Designing a minibinder against an open strand edge of eIF2A

An exposed β-strand edge poses a two-part chemical problem. Its backbone amides and carbonyls need hydrogen-bond partners in the proper register, and the incoming side chains have to fit the surface on either side. The target here was such a site on vertebrate eukaryotic translation initiation factor 2A (eIF2A), and the binder was a 68-residue miniprotein. All structures and outcomes below were computed, and none was measured at the bench.

Target sequence: MAPSTPLLTVRGSEGLYMVNGPPHFTESTVFPRESGKNCKVYTFSKDGTLFAWSNGEKVNIISVTNKELLHSFDLPKAVCLEFSPKNTVLATWQPYTTSKDGTAGVPNLQLYDVKTGTCLKSFIQKKMQNWCPSWSEDETICARNVNNEVHFFENNNFSMERFMK

Starting binder: MSDDEPYRVTLEQVGEDEYVLTVEFLESGEIQRQDVNLPPGSVRTVRVVFERPDEPDVIIEIVLVAQA

This is the structural model for those sequences.
């Protein structure tokens, strides 16, 4: 078993690219280079096994370890991304907007199941500050602050909302 | 990418889980170094800024990932 070299993801004037570490710094084949103008946001999962990014049209998830595309979502306005601690959920956030006639907010926070790519739940989350739900490390609790309450979900069951003041 | 990049990023292992990240801004020759502890299964983000007189700062974000 040979030790692996670290992976480097660099964002700068050249855009966003991913290279293997020493000694050769070869460009990784798992992630194509993105123009800086098109890439709004990117993130690794906590353990580095998953990578998600926006290319200005889609949000994509790849498995870094398996070198394959897992899912692609049509979310051209996404500017925030975060994986849950055990990599079961990808949270996505877009700036808040209202319907064309101004009568209703448009849900702008989505929780996607990483395994299936399905949307588990959507919310309206107006502010970018503290946009992402908070998970316990084992993901048995997921919580959001909503007005003067804490709304929480057990075991990523987002159809059964519970709350406390 | 060829010699067109405005900066050079290198990483050197200097101990168990210990690395030195070196970033050179090629226009000025300025070099910044940062010690990084990168145990297996970890992700670290380093943000490097090169200040320029009368021009916007050059900001480079580098995410280092060590596989488990």
């Amino acid at each position: 078993m040979a030790p692996s070299t670290p992976l480097l993801t660099v964002r700068g004037s050249e855009g966003l690219y991913m290279v293997n570490g020493p000694p050769h710094f070869t460009e990784s084949t798992v992630f194509p280079r993105e123009s800086g103008k098109n890439c709004k946001v990117y993130t690794f999962s906590k353990d580095g096994t998953l990578f998600a990014w926006s290319n200005g049209e889609k949000v994509n998830i790849i498995s870094v370890t398996n070198k394959e595309l897992l899912h692609s979502f049509d979310l051209p306005k996404a500017v925030c991304l975060e994986f849950s601690p055990k990599n079961t959920v990808l949270a996505t956030w877009q700036p808040y907007t209202t319907s064309k006639d101004g009568t209703a907010g448009v849900p702008n926070l989505q929780l996607y199941d990483v395994k299936t790519g399905t949307c588990l739940k959507s919310f309206i989350q107006k502010k970018m500050q503290n946009w992402c739900p908070s998970w316990s490390e084992d993901e048995t609790i997921c919580a959001r602050n909503v007005n003067n309450e804490v709304h929480f979900f057990e075991n990523n069951n987002f159809s059964m909302e519970r709350f406390m003041k | 990418m060829s010699d067109d990049e405005p900066y050079r990023v290198t990483l050197e292992q200097v101990g168990e889980d210990e690395y030195v990240l070196t970033v050179e801004f090629l226009e000025s020759g300025e070099i910044q170094r940062q010690d990084v502890n990168l145990p297996p299964g970890s992700v670290r983000t380093v943000r490097v800024v090169f200040e320029r007189p009368d021009e916007p700062d050059v900001i480079i974000e580098i995410v280092l990932v060590a596989q488990a």

In the starting model, the binder's fifth strand ran alongside the target, with binder Glu61, Val63 and Val65 making backbone hydrogen bonds to target Arg11, Thr9 and Leu7, respectively. Side chains from the binder's first, second and fourth strands and from its loops also reached the target. Each trial was built on the current lead, meaning the best design up to that point, and compared with it.

Trial 1 was Leu11→Lys, which was predicted to bind far worse than the starting design. Leu11, on the binder's first strand, had rested against target Pro6, Leu8, Pro22 and Phe25. With lysine there, the binder could no longer be placed reliably on the target. That patch is entirely nonpolar, so the likely problem was burying a charged amine with nothing to replace the water around it.

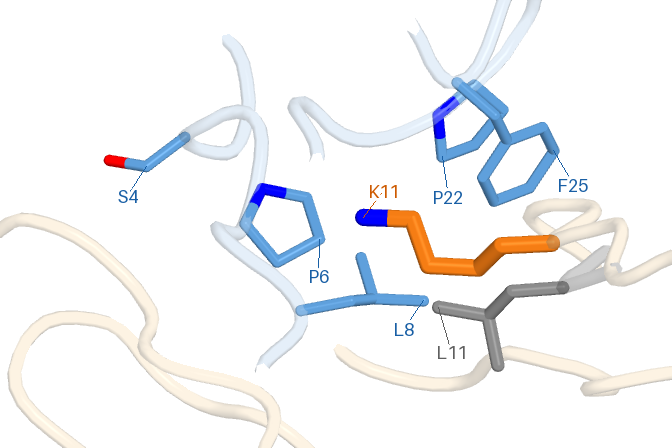
Binder Leu11→Lys, with the old side chain in gray, the new one in orange, and target Ser4, Pro6, Leu8, Pro22 and Phe25 in blue. Each close-up shows one of several predicted models, with close polar atoms joined by dashes; the text goes by what most predictions agree on, which may be fewer bonds.

When Tyr19→Gln went into the binder in trial 2, predicted affinity fell. The tyrosine, on the second strand, had lain against target Pro6, whereas glutamine found no lasting partner. Aromatic rings stack well on proline, and losing that pairing probably cost more than was recovered by a new contact between binder Thr10 and target Phe25.

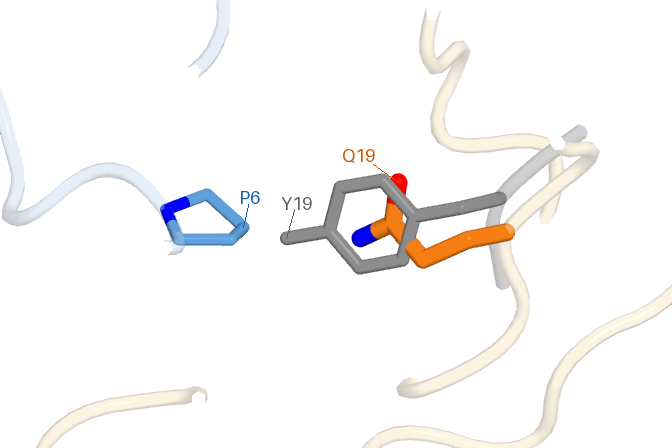
Binder Tyr19→Gln beside target Pro6.

Trial 3 introduced Leu11→Ile, and the result was a decline in modelled binding. Isoleucine still reached target Pro6, Leu8, Pro22 and Phe25, although binder Leu64 lost touch with target Leu8. Being hydrophobic was apparently not enough here. Isoleucine branches closer to the backbone than leucine and may have filled the same patch less snugly.

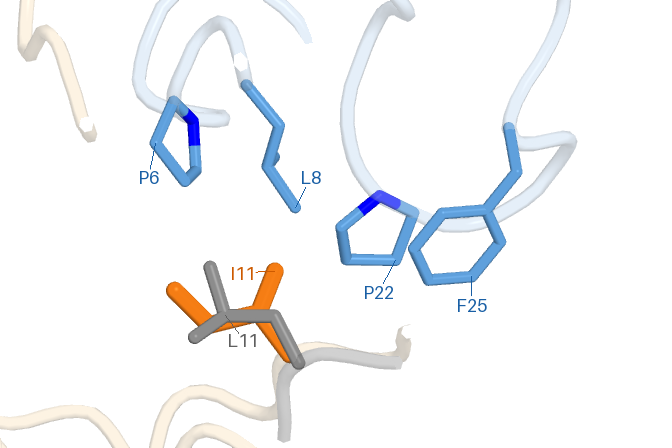
Binder Leu11→Ile among target Pro6, Leu8, Pro22 and Phe25.

Relative to the current lead, Ile62→Met in trial 4 was expected to bind much worse. Ile62 sat on the pairing strand against target Val10, and the methionine variant had no dependable binding mode. A β-branched residue favors an extended backbone, so a longer, more flexible chain may have both loosened the strand and crowded the interface.

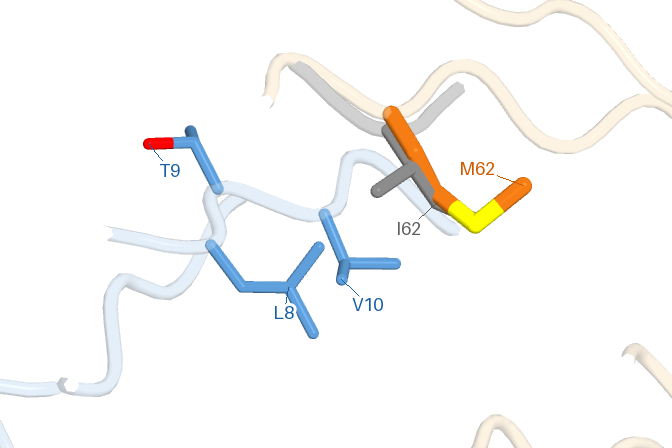
Binder Ile62→Met opposite target Leu8, Thr9 and Val10.

With Tyr7→Met/Tyr19→Leu/Gly41→Gln/Glu61→Met in trial 5, computed affinity dropped steeply, and no convincing complex formed. Binder Tyr7 had covered target Val10 and Gly12, Tyr19 had met target Pro6, and Gly41 had only grazed target Lys46 and Asp47. Glu61 had added a hydrogen bond with target Tyr42 to its backbone pairing. Removing two rings and a good hydrogen-bond acceptor could have hurt in several ways, and the trial did not separate them.

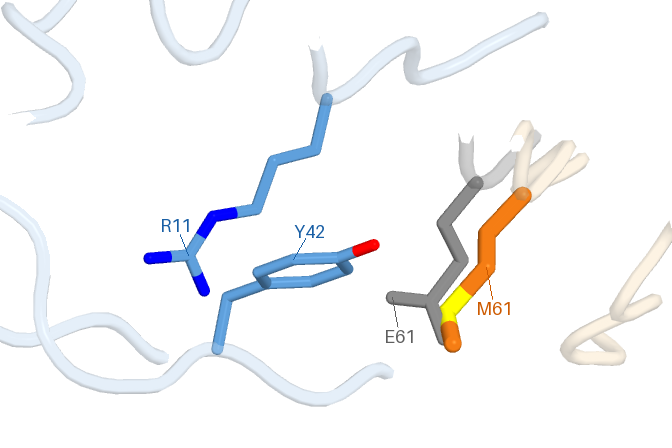
Binder Glu61→Met near target Arg11 and Tyr42, with the variant overlaid on the earlier design's pose.

Trial 6 brought in Tyr19→Phe/Leu21→His/Leu64→Ile/Val65→Leu and gave a large decline in predicted binding, leaving the binder's position uncertain. Before the change, binder Tyr19 touched target Pro6, Leu64 leaned on target Leu8, and Leu21 just reached that same leucine. Val65 paired with target Leu7 and fitted against target Phe44 and Gly48. A polar histidine near a greasy surface was one suspect, and the altered branching along the pairing strand was another.

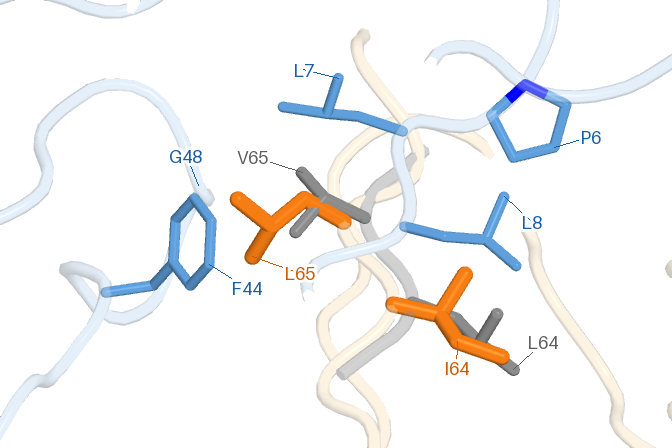
Binder Val65→Leu and Leu64→Ile, superimposed on the earlier design's pose, with target Pro6, Leu7, Leu8, Phe44 and Gly48.

In trial 7, Ile60→Leu was predicted to bind about as well as the current lead. Both side chains at this fifth-strand position merely brushed target Val10 and Arg11, which probably explains why their shape mattered little. The mutation was not kept, and the starting design remained the current lead.

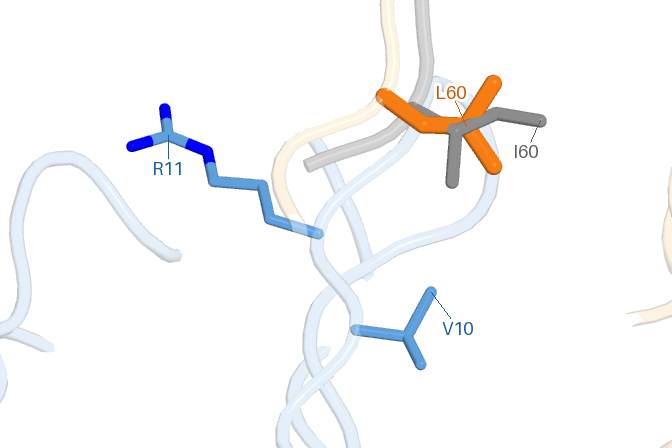
Binder Ile60→Leu next to target Val10 and Arg11.

When Ile62→Val was made in trial 8, modelled affinity rose, and the variant became the current lead. Valine kept the contact with target Val10 and also met target Leu8, while binder Leu64 lost its own contact with that leucine. Taken with the methionine result, this suggested a tight space best suited to a short β-branched side chain. Valine keeps isoleucine's preference for strands with one carbon less to accommodate.

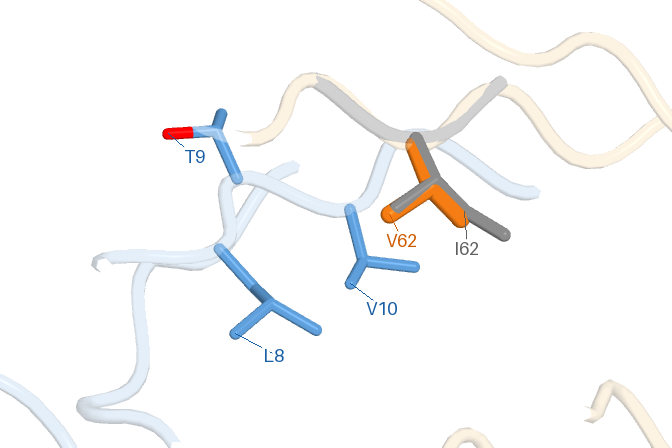
Binder Ile62→Val across from target Leu8, Thr9 and Val10.

Introducing Met1→Glu/Thr10→Asp/Ile60→Val/Val63→Ile in trial 9 weakened predicted binding, and the set was dropped. In the current lead, binder Met1 had lain on target Tyr17 and Val19, but glutamate made no persistent contact. Binder positions 10 and 60 stayed at the fringe of the interface, and Ile63 preserved valine's backbone bond to target Thr9 and its packing with Tyr42 and Phe44. The lost methionine contacts were the visible difference, though the added negative charges or the other substitutions could also have contributed.

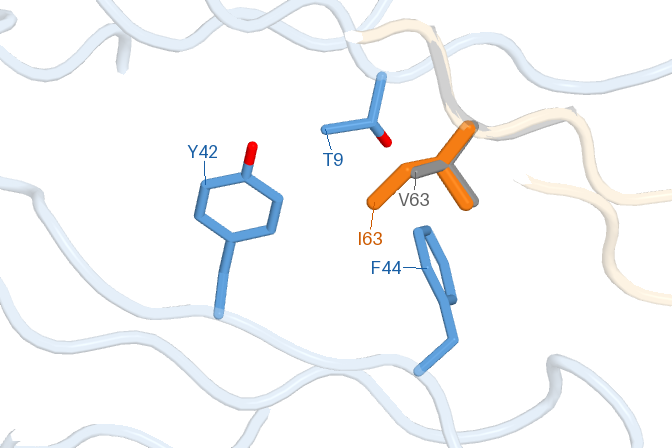
Binder Val63→Ile with target Thr9, Tyr42 and Phe44.

Compared with the current lead, Gln67→Leu in trial 10 was predicted to bind far better, and it was carried forward alongside Val62. In the loop just past the pairing strand, glutamine had only skimmed target Ser4, Val64 and Thr65. Leucine settled onto target Thr49 and Val64. Elsewhere, binder Leu64 regained target Leu8, and binder Glu5 came away from target Glu14. Threonine and valine both offer methyl groups, so leucine probably secured this end of the strand by burying nonpolar surface that the amide had left open.

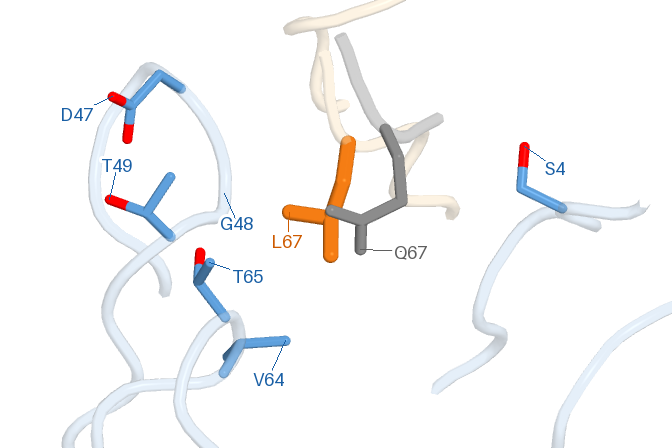
Binder Gln67→Leu amid target Ser4, Asp47, Gly48, Thr49, Val64 and Thr65.

Once Val9→Thr/Leu38→Asp/Glu61→Met/Leu64→Tyr was put in for trial 11, expected affinity fell sharply, with no trustworthy docking arrangement. Binder Val9, Leu38 and Leu64 had covered target Val10, Pro6 and Leu8, respectively. Each now carried a hydroxyl or a charge where the partner was nonpolar, and methionine was a poor substitute for the glutamate that had bonded to target Tyr42. Any of these changes might have been responsible.

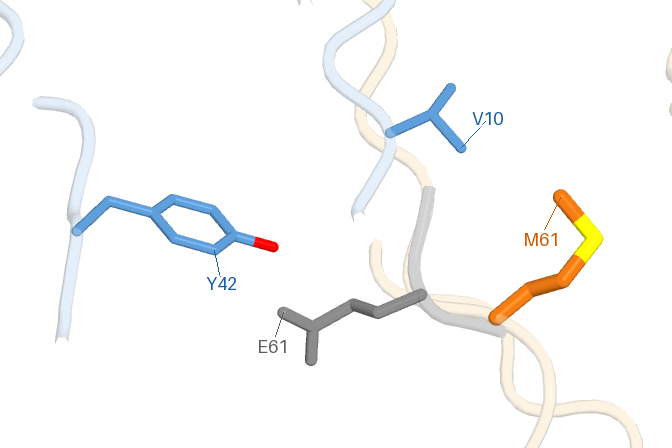
Binder Glu61→Met near target Val10 and Tyr42, with the variant placed in the earlier design's pose.

Trial 12 introduced Glu61→Gln/Val63→Leu/Leu64→Phe/Val65→Ile, and what followed was a severe loss of computed binding. All four positions lay on the pairing strand, where they had supplied the backbone bonds and met target Leu8, Tyr42, Phe44 and Gly48. The variant had no well-defined bound position. Each swap looked mild alone, but enlarging three neighboring side chains may have held the backbones too far apart to pair.

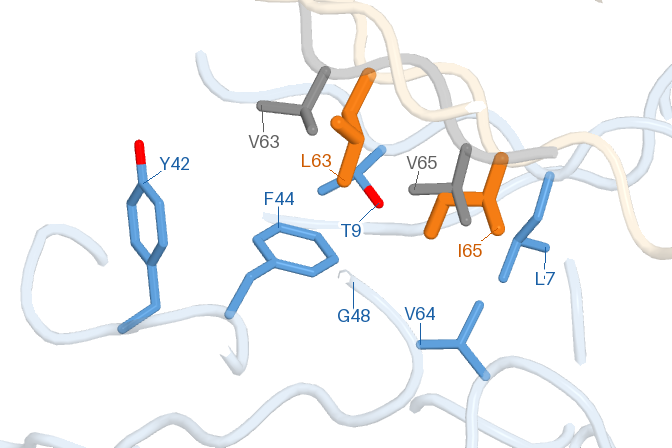
Binder Val63→Leu and Val65→Ile with target Leu7, Thr9, Tyr42, Phe44, Gly48 and Val64.

Against the current lead, Asp4→Ala/Tyr19→Trp/Val63→Ile/Ala66→Leu in trial 13 was modelled as binding better, and all four mutations were kept. Binder Trp19 retained target Pro6 and extended to Pro22. Leu66 reached target Ser4 and Pro6, where alanine had made no regular contact. Ala4 came lightly against target Ser13, Ile63 kept valine's partners, and binder Val62 picked up target Leu8 again. Fuller coverage of the prolines was a plausible cause, but no single mutation could be credited. Val63→Ile had now appeared in both a losing and a winning set, leaving its own effect unknown.

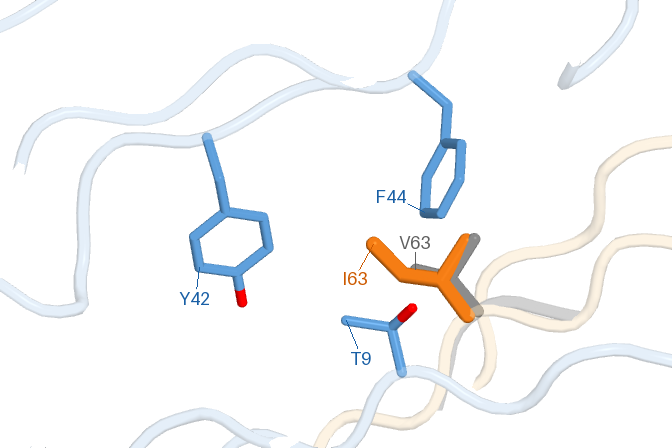
Binder Val63→Ile alongside target Thr9, Tyr42 and Phe44.

When Pro6→Asp went into the binder's N-terminal loop in trial 14, predicted affinity held about level, and the current lead stayed unchanged. By this stage the proline had no consistent target contact. Aspartate put a negative charge close to target Glu14, but water and a mobile loop may have softened the repulsion.

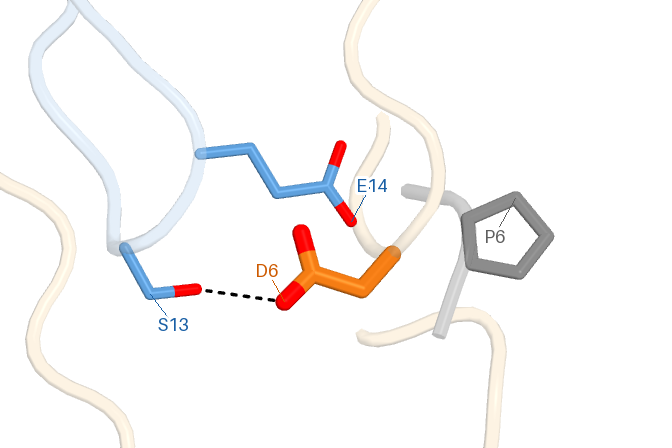
Binder Pro6→Asp near target Ser13 and Glu14.

Introducing Leu11→Asn in trial 15 produced a large decline in modelled binding. Leucine had touched target Pro6, Leu8 and Pro22, and asparagine let go of Pro6. Binder Val62 also lost target Leu8 and Val10, while new contacts formed from binder Thr10 to target Phe25 and from binder Ile63 to target Thr9. As with lysine, a polar group seemed ill suited to this patch, and here the disturbance spread to the pairing strand.

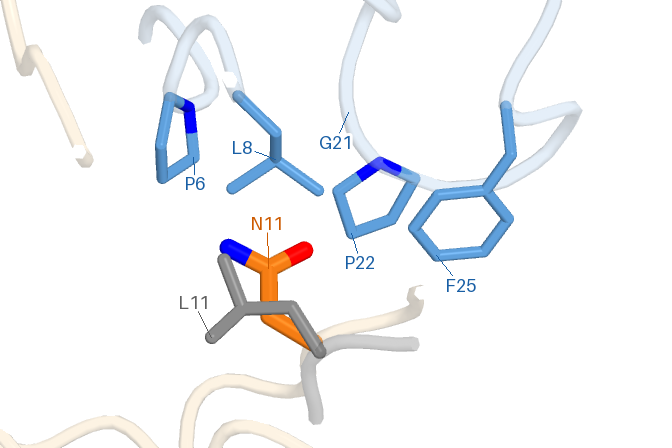
Binder Leu11→Asn with target Pro6, Leu8, Gly21, Pro22 and Phe25.

Relative to the current lead, Leu11→Tyr/Gly41→Glu/Glu61→Ser/Ile63→Asn in trial 16 was predicted to bind far worse, and no reliable complex emerged. Tyrosine brought bulk and a hydroxyl to the patch that binder Leu11 had filled, and Glu41 added charge where glycine had sat near target Lys46 and Asp47. Ser61 was probably too short to reach target Tyr42, and Asn63 replaced hydrocarbon that had lain against target Tyr42 and Phe44. Their individual costs could not be told apart.

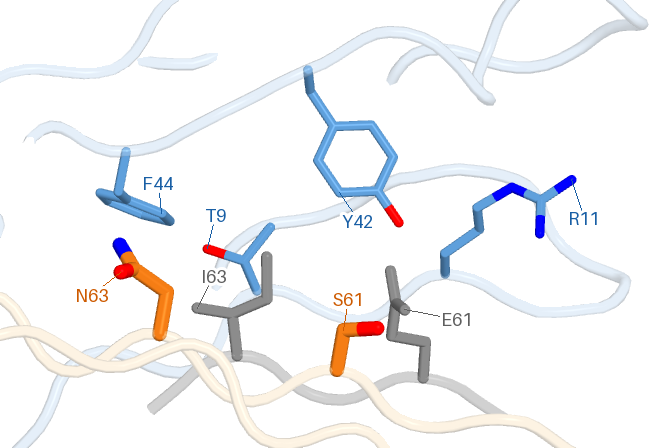
Binder Ile63→Asn and Glu61→Ser, mapped onto the earlier design's pose, with target Thr9, Arg11, Tyr42 and Phe44.

The best design overall came from trial 13 and carried Asp4→Ala/Tyr19→Trp/Ile62→Val/Val63→Ile/Ala66→Leu/Gln67→Leu. Its interface was modelled with confidence, and it was predicted to bind far better than the starting design.

Final binder: MSDAEPYRVTLEQVGEDEWVLTVEFLESGEIQRQDVNLPPGSVRTVRVVFERPDEPDVIIEVILVLLA

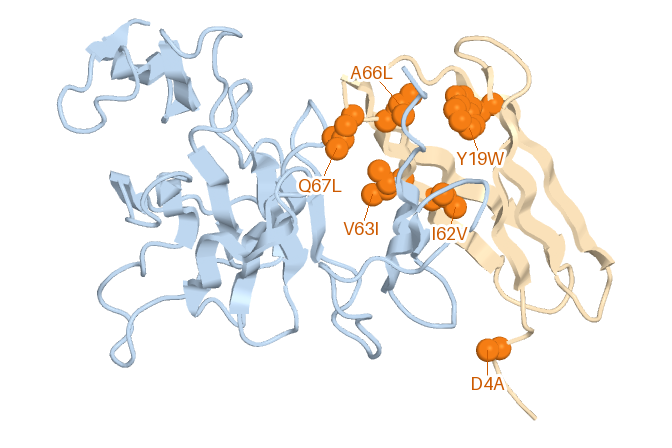
The whole final complex, with the target in pale blue, the binder in pale orange, and side chains that differ from the start as orange spheres.

For this target, the predictions favored a binder strand paired through positions 61, 63 and 65 to target Arg11, Thr9 and Leu7, with closely fitted nonpolar side chains along it. That meant a small β-branched valine at 62 against target Leu8 and Val10, valine or isoleucine at 63 against target Tyr42 and Phe44, leucine at 64 and valine at 65. Binder Glu61 supplied a hydrogen bond to target Tyr42. Every variant that replaced it fared far worse, though always with other mutations present.

Around that strand, the predictions favored leucine at binder position 11 for the patch of target Pro6, Leu8 and Pro22, an aromatic ring at 19 for the prolines, and leucine at 67 near target Thr49. Binder Tyr7 and Val9 covered target Val10, while Leu38 and Leu66 helped cover target Pro6. The changes to avoid, on this evidence, were polar, charged or β-branched replacements at 11, glutamine in place of the ring at 19, a long chain at 62, and several bulkier side chains at once across 63 to 65. Peripheral binder positions 6 and 60 tolerated the single substitutions tried there.